Mutations in an antibody Fv modeled against a Hyphomicrobiales DNA-packaging protein

The target is a DNA-packaging protein from Hyphomicrobiales: MTNIVTIVEAKAHLNITDDADDALISSKVEAAEAFVGRWTLLPLASMATVPADLRQAVLMLTGHFYENREATLVGVSADEVPFGVWDLINPHREWSF

The starting Fv, numbered sequentially along each chain, is: VH: EVQLVESGGGLVQPGGSLRLSCAASGFPFNFISMNWVRQAPGKGLEWVSYIDDGGSEIYYADSVKGRFTISRDNAKNSLYLQMNSLRAEDTAVYYCARAKVFLVALFFHEALGYWGQGTLVTVSS VL: DIVMTQSPLSLPVTPGEPASISCRSSQSVVNDDGFNLLDWYLQKPGQSPQLLIYLASLRDSGVPDRFSGSGSGTDFTLKISRVEAEDVGVYYCMQSYDGSTFGQGTRLEIK

Co-folded model of the target and the binder:
Amino acid sequence: MTNIVTIVEAKAHLNITDDADDALISSKVEAAEAFVGRWTLLPLASMATVPADLRQAVLMLTGHFYENREATLVGVSADEVPFGVWDLINPHREWSF
Amino acid sequence: EVQLVESGGGLVQPGGSLRLSCAASGFPFNFISMNWVRQAPGKGLEWVSYIDDGGSEIYYADSVKGRFTISRDNAKNSLYLQMNSLRAEDTAVYYCARAKVFLVALFFHEALGYWGQGTLVTVSS
Amino acid sequence: DIVMTQSPLSLPVTPGEPASISCRSSQSVVNDDGFNLLDWYLQKPGQSPQLLIYLASLRDSGVPDRFSGSGSGTDFTLKISRVEAEDVGVYYCMQSYDGSTFGQGTRLEIK
């Protein structure tokens, strides 16, 4: 998966100002992008411009995975996804003109 | 709360047809793969059929291929099993089973994480 | 079809004692990424089945840590370190590597 959300964006979302967790945050971004892209019609990397709601979904999941980082090492269930993430993904599951 | 409620079971003669339904609620149904699993009286579990979230990938157990058709209506949050050419060995409780999706090291795994109460199908003369 | 064979088929256990259930597949259930596509289920008396273990060794949420899964390739084991009365039921392994196939089940009963 190509990182669509930058480390700078993720850290801004998390209110993190130092670099101590950069590798960890990057791994959570990668997991969040894989998670969101699992359900979109088009791969995130194939989109010319990733829509703002999908960016927000990735950021929300990155935050969730970061705050629960031991859970993502064991396995993350789709049932643990925060409220509203599904609403952000849902418009991107079918072709829309 | 995840709910799966099967319906449409009953008594049918061999060679007959029956349509099972599963009403789903409490989760985003259109994101989730669905399964049918059956259990003959006093016997073990037998996987019957699978349908992915969009209905594009469908699989059947060899024992039911050509006779059973799985389908879904994501607008109605409903899963279906059309059963034709029924045989005595199709007698079973039929469970609607929802995939539980796990992400482990960027690999997605689906297991049968949620099950309905089942509906009984009896195929008898 | 991949055949899943469980042993024993009947397992009477004294409360507080360990239990071990074997599951063997007729061919490897390891995918290209190295994951064992093997899950364990429990069906308690009068209930629908419930997921216990996924990917051979990972516990589903809410499953007590006295349950553990192990094995790889074709040979898998479910262990209960200390059997409790609520553990009574039929245990099934299931492969999802090629289609899906359950084992025939292991009935765990309290002596």
């Amino acid at each position: 998966m190509t990182n669509i959300v930058t480390i700078v964006e993720a850290k801004a979302h998390l209110n993190i100002t130092d670099d101590a967790d950069d590798a960890l945050i990057s791994s959570k971004v990668e997991a969040a992008e894989a998670f969101v892209g699992r359900w979109t019609l088009l791969p995130l990397a194939s989109m010319a411009t990733v829509p703002a709601d999908l960016r927000q979904a990735v950021l929300m999941l990155t935050g969730h995975f970061y705050e629960n980082r031991e859970a993502t090492l064991v396995g993350v269930s789709a049932d643990e996804v925060p409220f509203g993430v599904w609403d952000l993904i849902n418009p991107h599951r079918e072709w829309s003109f | 709360e995840v709910q799966l409620v099967e319906s449409g079971g009953g008594l049918v003669q061999p060679g007959g047809s029956l349509r099972l339904s599963c009403a789903a609620s409490g989760f985003p149904f259109n994101f989730i793969s669905m399964n049918w699993v059956r259990q003959a009286p006093g016997k073990g579990l037998e996987w019957v059929s699978y349908i992915d979230d969009g209905g594009s990938e469908i699989y059947y157990a060899d024992s039911v291929k050509g006779r059973f058709t799985i389908s879904r209506d994501n607008a109605k949050n409903s899963l279906y099993l059309q059963m034709n050419s029924l045989r005595a060995e199709d007698t079973a409780v039929y469970y609607c089973a929802r995939a539980k999706v796990f992400l482990v090291a960027l690999f997605f795994h689906e297991a049968l994480g949620y099950w309905g109460q089942g509906t009984l199908v009896t195929v008898s003369s | 079809d991949i055949v899943m064979t469980q042993s024993p088929l009947s397992l009477p256990v004294t409360p507080g004692e360990p239990a071990s259930i074997s599951c063997r597949s007729s061919q490897s259930v390891v995918n290209d990424d190295g994951f064992n596509l093997l899950d364990w289920y429990l069906q308690k008396p009068g209930q629908s089945p419930q997921l216990l273990i996924y990917l051979a060794s990972l516990r589903d949420s809410g499953v007590p840590d006295r349950f553990s899964g192990s094995g790889s390739g074709t040979d898998f084991t479910l262990k209960i370190s200390r059997v409790e009365a609520e553990d009574v039921g039929v245990y099934y392994c299931m492969q999802s590597y090629d289609g899906s196939t359950f084992g025939q089940g292991t009935r765990l009963e309290i002596k």

All structures and effects on binding are computed predictions, and none has been tested by experiment.

The first design changes heavy I to F at position 32, in CDR-H1, where I32 has no stable contact with the target. The mutation is expected to enhance affinity, and the design becomes the parent. F32 packs against target A78 and W86, probably because the ring spans a gap that isoleucine leaves open.

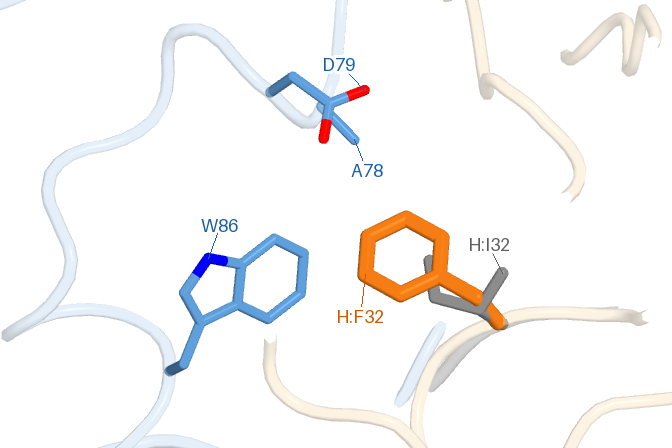
Heavy I to F at position 32 near target A78, D79 and W86, with the old side chain gray, the new one orange and target residues blue. The close-ups each come from a single predicted structure, whose polar contacts are dashed; only those that persist from model to model count as bonds in the text.

Heavy F102, in CDR-H3, rests against target S77 and is changed from F to S. Predicted affinity is essentially unchanged, and the parent is kept. S102 only grazes target V76 and S77, suggesting that the ring contributes little beside this small polar residue.

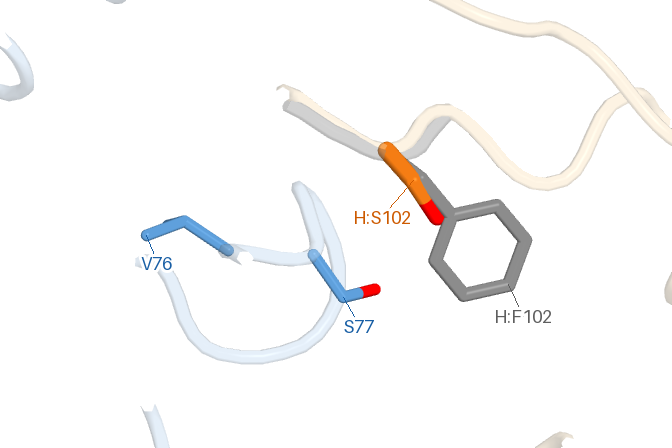
Heavy F to S at position 102, with target V76 and S77.

The next design combines heavy G to L at position 54, L to V at 106 and F to Y at 107. L106 touches target E30, while G54 and F107 have no steady partners. The predicted effect is positive, and all three mutations pass into the new parent. L54 lies against target R93, V106 contacts both E30 and A34, and Y107 remains free. Heavy V101 also gains packing with target A78, and heavy L103 with F65. Added nonpolar contact may explain the gain, though no single mutation can be credited.

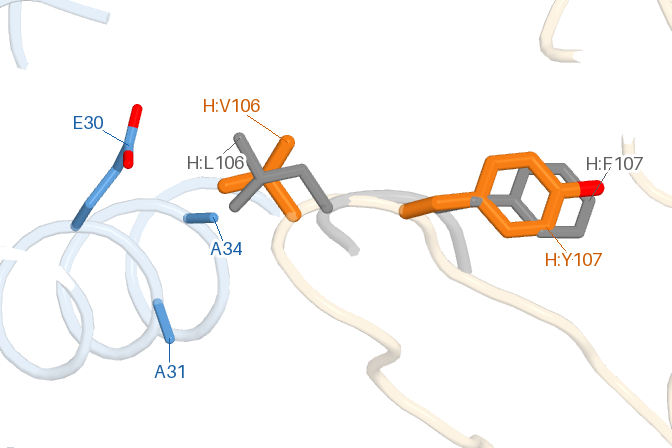
Heavy L to V at position 106 and F to Y at 107, with target E30, A31 and A34.

Heavy V to R at position 106 is paired with F to W at 108. In the parent, V106 contacts target E30 and A34, and F108 contacts A34, F35 and R38. The pair is predicted to weaken binding and is discarded. R106 forms a salt bridge with E30, but neither new residue packs on A34, and heavy L103 loses target A31 and F65. The larger side chains may keep the loop from seating against the helix.

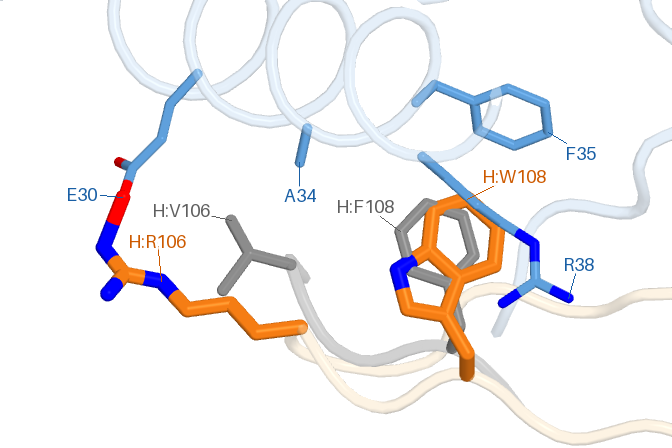
Heavy V to R at position 106 and F to W at 108, with target E30, A34, F35 and R38.

Another design makes heavy F to L at position 31 and light L to S at 58. Heavy F31 nestles among target W39, W86, I89, N90 and R93, and light L58 touches V74. These mutations are expected to reduce affinity, so the parent stays. L31 misses I89 and N90, and S58 scarcely reaches V74. Heavy P28 loses W86, heavy F32 loses A78, and heavy N30 no longer hydrogen bonds to N90. Leucine may underfill the site and loosen CDR-H1, although the light mutation could contribute.

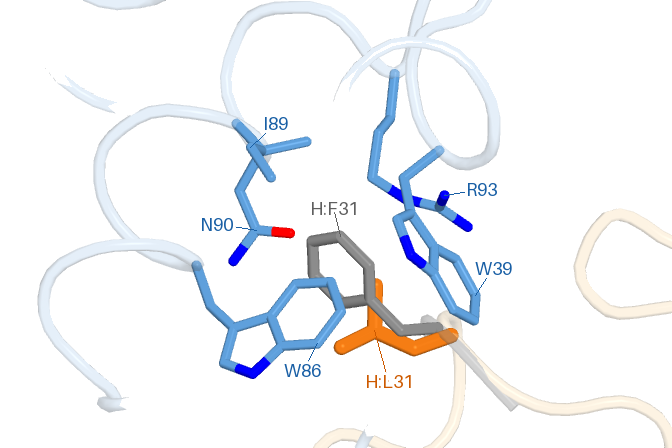
Heavy F to L at position 31, with target W39, W86, I89, N90 and R93.

Heavy L to W at position 54, in CDR-H2, comes with light N to D at 31. L54 contacts only target R93, and light N31 has no stable contact. The design is predicted to strengthen binding and becomes the parent, with both mutations. W54 covers target T40 and L41 as well as R93, while light D31 remains unengaged. The broad indole is the likelier source of the gain, but it is not tested alone.

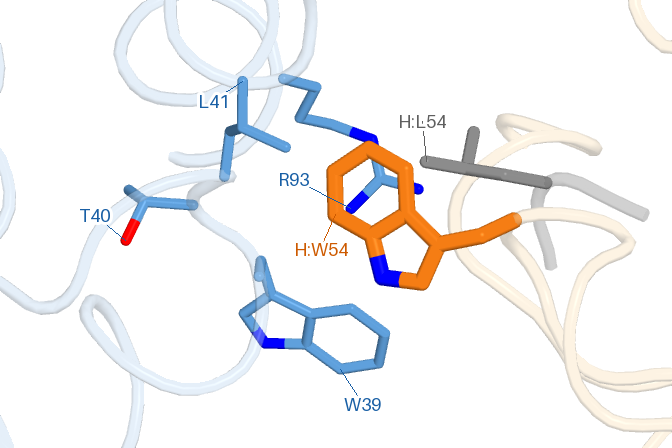
Heavy L to W at position 54, with target W39, T40, L41 and R93.

The following design has heavy N to D at position 30, F to S at 31 and L to I at 103. N30 hydrogen bonds to target N90 and, through a backbone bond, to R93, and F31 occupies the site around W39 and W86. L103 packs on target A31, F35 and F65 and pairs its backbone with that of V76. The predicted effect is strongly negative, and the parent is retained. No reliable binding pose emerges, so new contacts cannot be assigned. Disturbing both loops at once may be responsible.

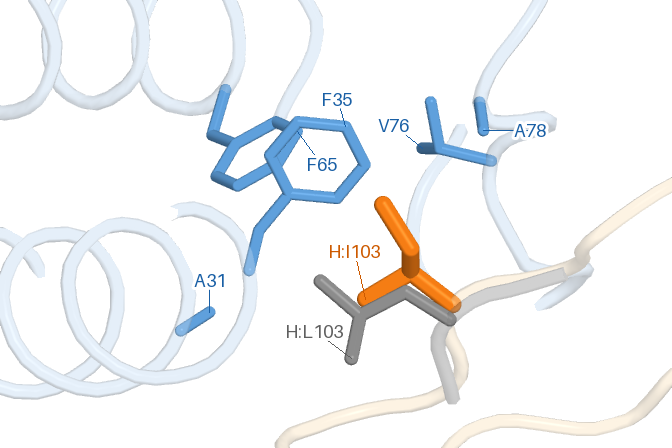
Heavy L to I at position 103, with target A31, F35, F65, V76 and A78.

Heavy W to D at position 54 is combined with light G to L at 99. W54 lies over target T40, L41 and R93, whereas light G99 has no steady partner. Binding is predicted to weaken, and neither mutation is kept. Both new residues lack stable contacts. Aspartate forms no salt bridge with R93, which suggests that position 54 benefits more from packing surface than from negative charge.

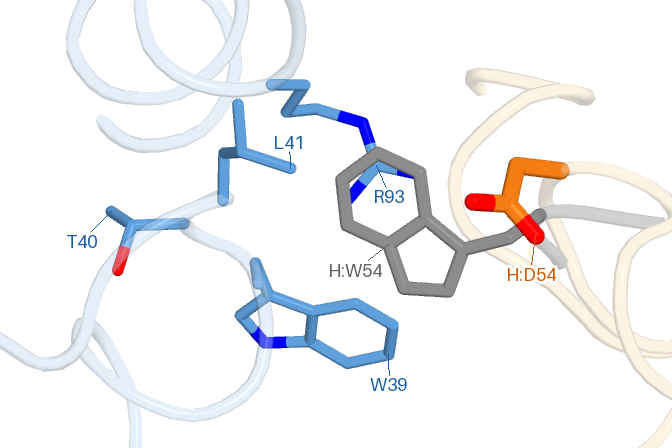
Heavy W to D at position 54, with target W39, T40, L41 and R93.

Next come heavy D to P at position 53, A to G at 105 and F to L at 108. D53 forms a salt bridge with target R93, A105 brushes A31, and F108 sits on A34, F35 and R38. Together they are expected to reduce affinity substantially and are dropped. P53 barely reaches R93, G105 still brushes A31, and L108 loses A34. Heavy W54 trades T40 and L41 for W39 and a hydrogen bond to the R93 backbone. The lost salt bridge and reduced helix packing are both plausible causes.

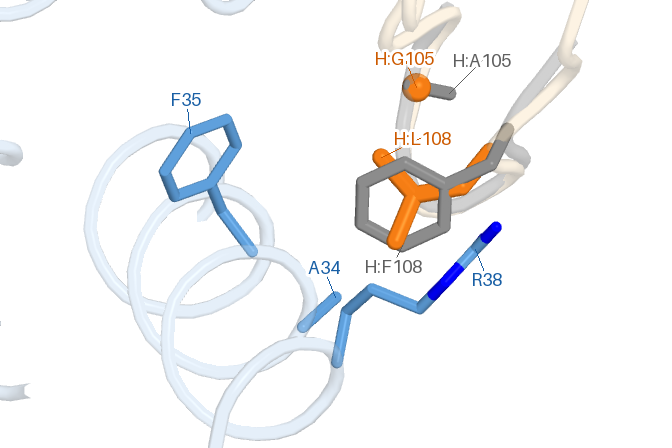
Heavy A to G at position 105 and F to L at 108, with target A34, F35 and R38.

In CDR-H1, heavy N to D at position 30 joins F to G at 31 and F to A at 32. N30 bonds to target N90 and R93, while the two rings together cover W39, A78, W86, I89, N90 and R93. The predicted effect is large and negative, leaving the parent in place. D30 gains a salt bridge with R93, but heavy D53 loses its own. G31 only skims W39 and R93, and A32 has no steady contact. Heavy P28 also loses W86, and W54 loses T40. An exchanged ion pair apparently cannot replace the aromatic packing.

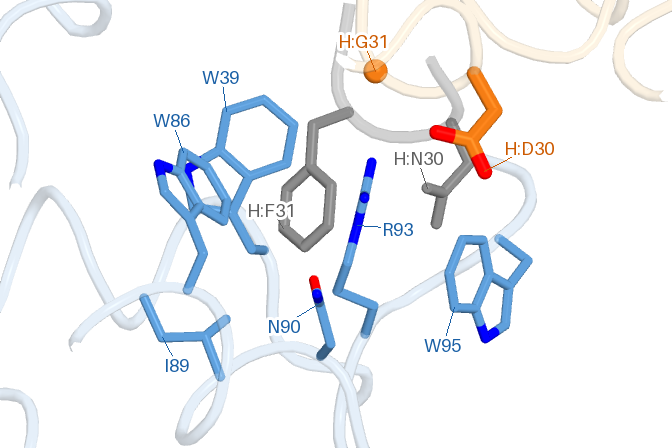
Heavy N to D at position 30 and F to G at 31, with target W39, W86, I89, N90, R93 and W95.

A further design carries heavy F to P at position 31, heavy L to F at 103 and light S to N at 61. Heavy F31 fills the W39 and W86 site, heavy L103 contacts target A31, F35 and F65, and light S61 grazes E80. It is predicted to weaken binding greatly and is set aside. P31 lacks the I89 and N90 contacts, and heavy N30 loses its bond to N90 while gaining one to R93. F103 keeps the backbone bond to V76 but packs only on F35, and light N61 still grazes E80. Both heavy substitutions seem to fit their sites less well.

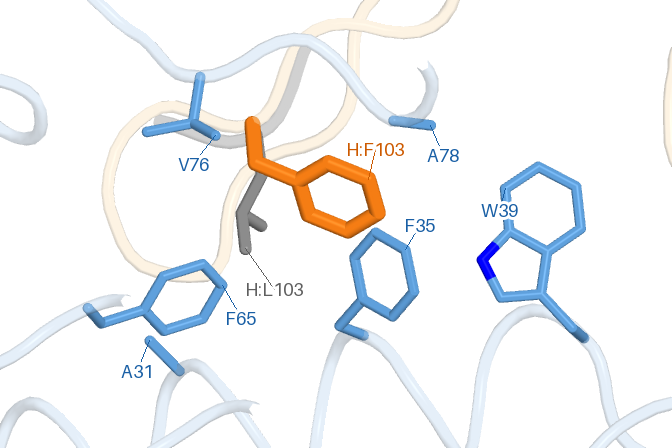
Heavy L to F at position 103, with target A31, F35, W39, F65, V76 and A78.

Heavy N to Q at position 30 accompanies V to L at 106. N30 bonds to target N90 and R93, and V106 touches E30 and A34. Affinity is expected to fall, and the parent is unchanged. Q30 preserves both hydrogen bonds, while L106 contacts A31 in place of A34. Heavy L103 loses F65, although light L58 gains V74. As with arginine, a longer residue at 106 may displace L103, but a cost from glutamine cannot be excluded.

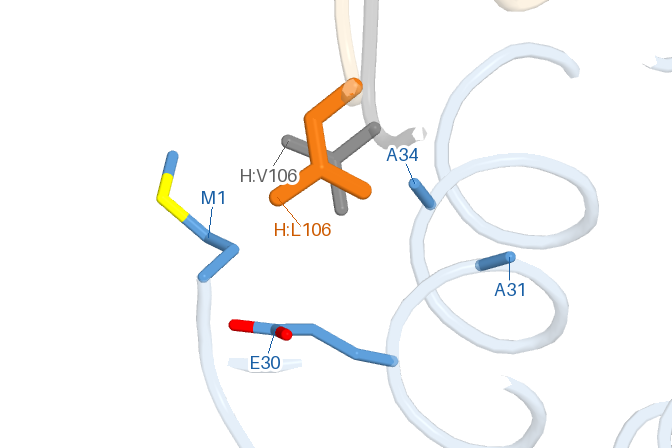
Heavy V to L at position 106, with target E30, A31 and A34.

Heavy R to Y at position 98 is made with light Y to I at framework position 54. Heavy R98 forms a salt bridge with target D79, and light Y54 just reaches G75. The mutations are expected to reduce affinity sharply and are not retained. The pose shifts, with heavy Y98 skimming E80 and F83 and light I54 packing on A78. Heavy F27, D53 and K100 gain packing on target F83, W39 and E80, respectively. However, heavy W54 loses T40, F102 loses S77, and V101 loses its backbone bond to A78. The salt bridge may help hold CDR-H3 in register.

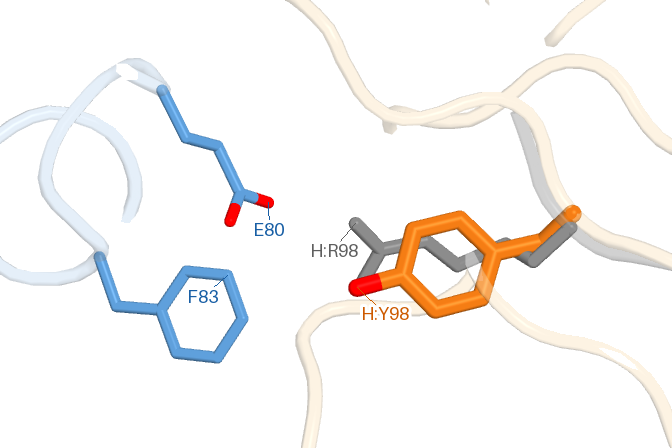
Heavy R to Y at position 98, with target E80 and F83 and the parent overlaid on the new pose.

Heavy P to F at position 28, V to R at 101 and F to W at 108 form the next design. P28 touches target W86, V101 packs on W39 and bonds to the A78 backbone, and F108 covers A34, F35 and R38. The predicted effect is strongly negative, so the parent stands. F28 adds contacts with F83 and N90. R101 keeps the valine's contacts but brings positive charge close to target R38, and W108 again misses A34. Repulsion and poorer helix packing may outweigh the added contacts.

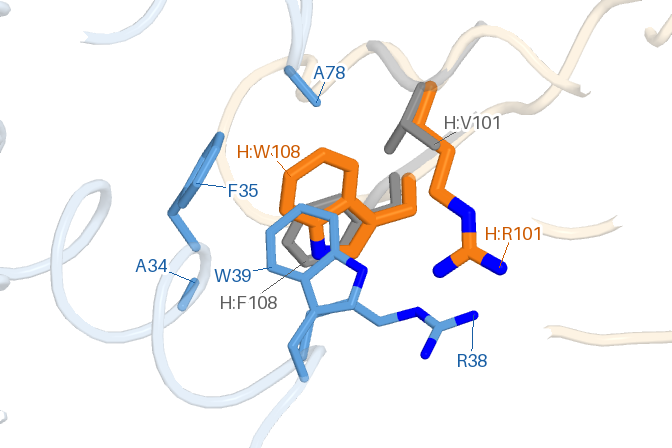
Heavy V to R at position 101 and F to W at 108, with target A34, F35, R38, W39 and A78.

Heavy N to L at position 30 is joined by F to I at 31, replacing the residues that bond to target N90 and fill the W39 and W86 site. The design is predicted to weaken binding considerably and is not adopted. L30 packs on R93 and keeps that backbone bond, but its side chain cannot hydrogen bond to N90. I31 misses I89 and N90, and heavy P28 and F32 both lose W86. A new salt bridge from heavy D53 to R38 and contact from light L58 to V74 apparently fail to offset the looser CDR-H1.

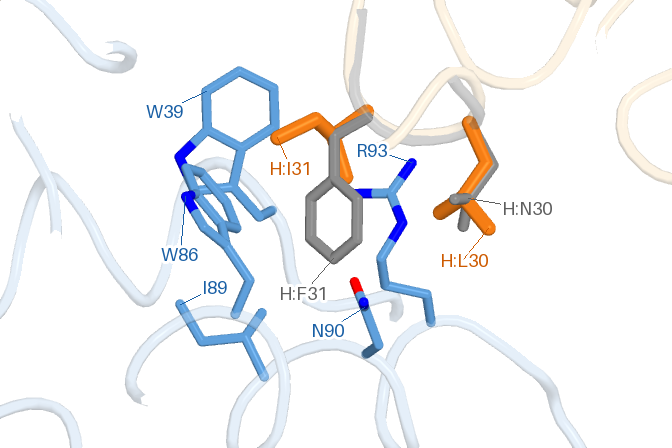
Heavy N to L at position 30 and F to I at 31, with target W39, W86, I89, N90 and R93.

The best design carries heavy F32, W54, V106 and Y107 and light D31. It has a confidently modeled interface and is expected to bind much more strongly than the starting Fv.

Its sequence is: VH: EVQLVESGGGLVQPGGSLRLSCAASGFPFNFFSMNWVRQAPGKGLEWVSYIDDWGSEIYYADSVKGRFTISRDNAKNSLYLQMNSLRAEDTAVYYCARAKVFLVAVYFHEALGYWGQGTLVTVSS VL: DIVMTQSPLSLPVTPGEPASISCRSSQSVVDDDGFNLLDWYLQKPGQSPQLLIYLASLRDSGVPDRFSGSGSGTDFTLKISRVEAEDVGVYYCMQSYDGSTFGQGTRLEIK

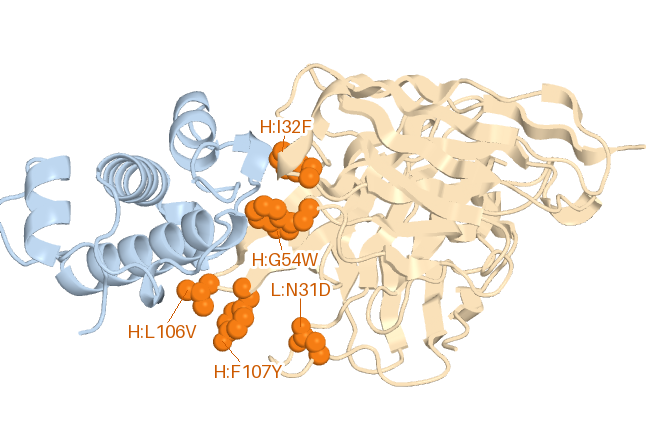
The final complex, with the target pale blue, the Fv pale orange and side chains that differ from the start as orange spheres.

The predictions favor an interface carried by the heavy chain. They favor phenylalanines at heavy 31 and 32 around target W86, with F31 also reaching W39 and I89, and a broad aromatic at heavy 54 over T40, L41 and R93. On the target helix, the preferred set is heavy L103, a compact V106 and F108, with V101 and L103 pairing backbones with target A78 and V76. Favored polar links join heavy N30 to target N90, D53 to R93 and R98 to D79; the heavy E110 to R38 and Y114 to D79 contacts persist but are not probed. Heavy 102 tolerates serine.

The predictions disfavor smaller residues at heavy 31, longer ones at 106, tryptophan or leucine at 108, positive charge beside target R38, and charges introduced at the expense of packing. Most of these preferences are inferred from combined mutations, since only those at heavy 32 and 102 are tested singly.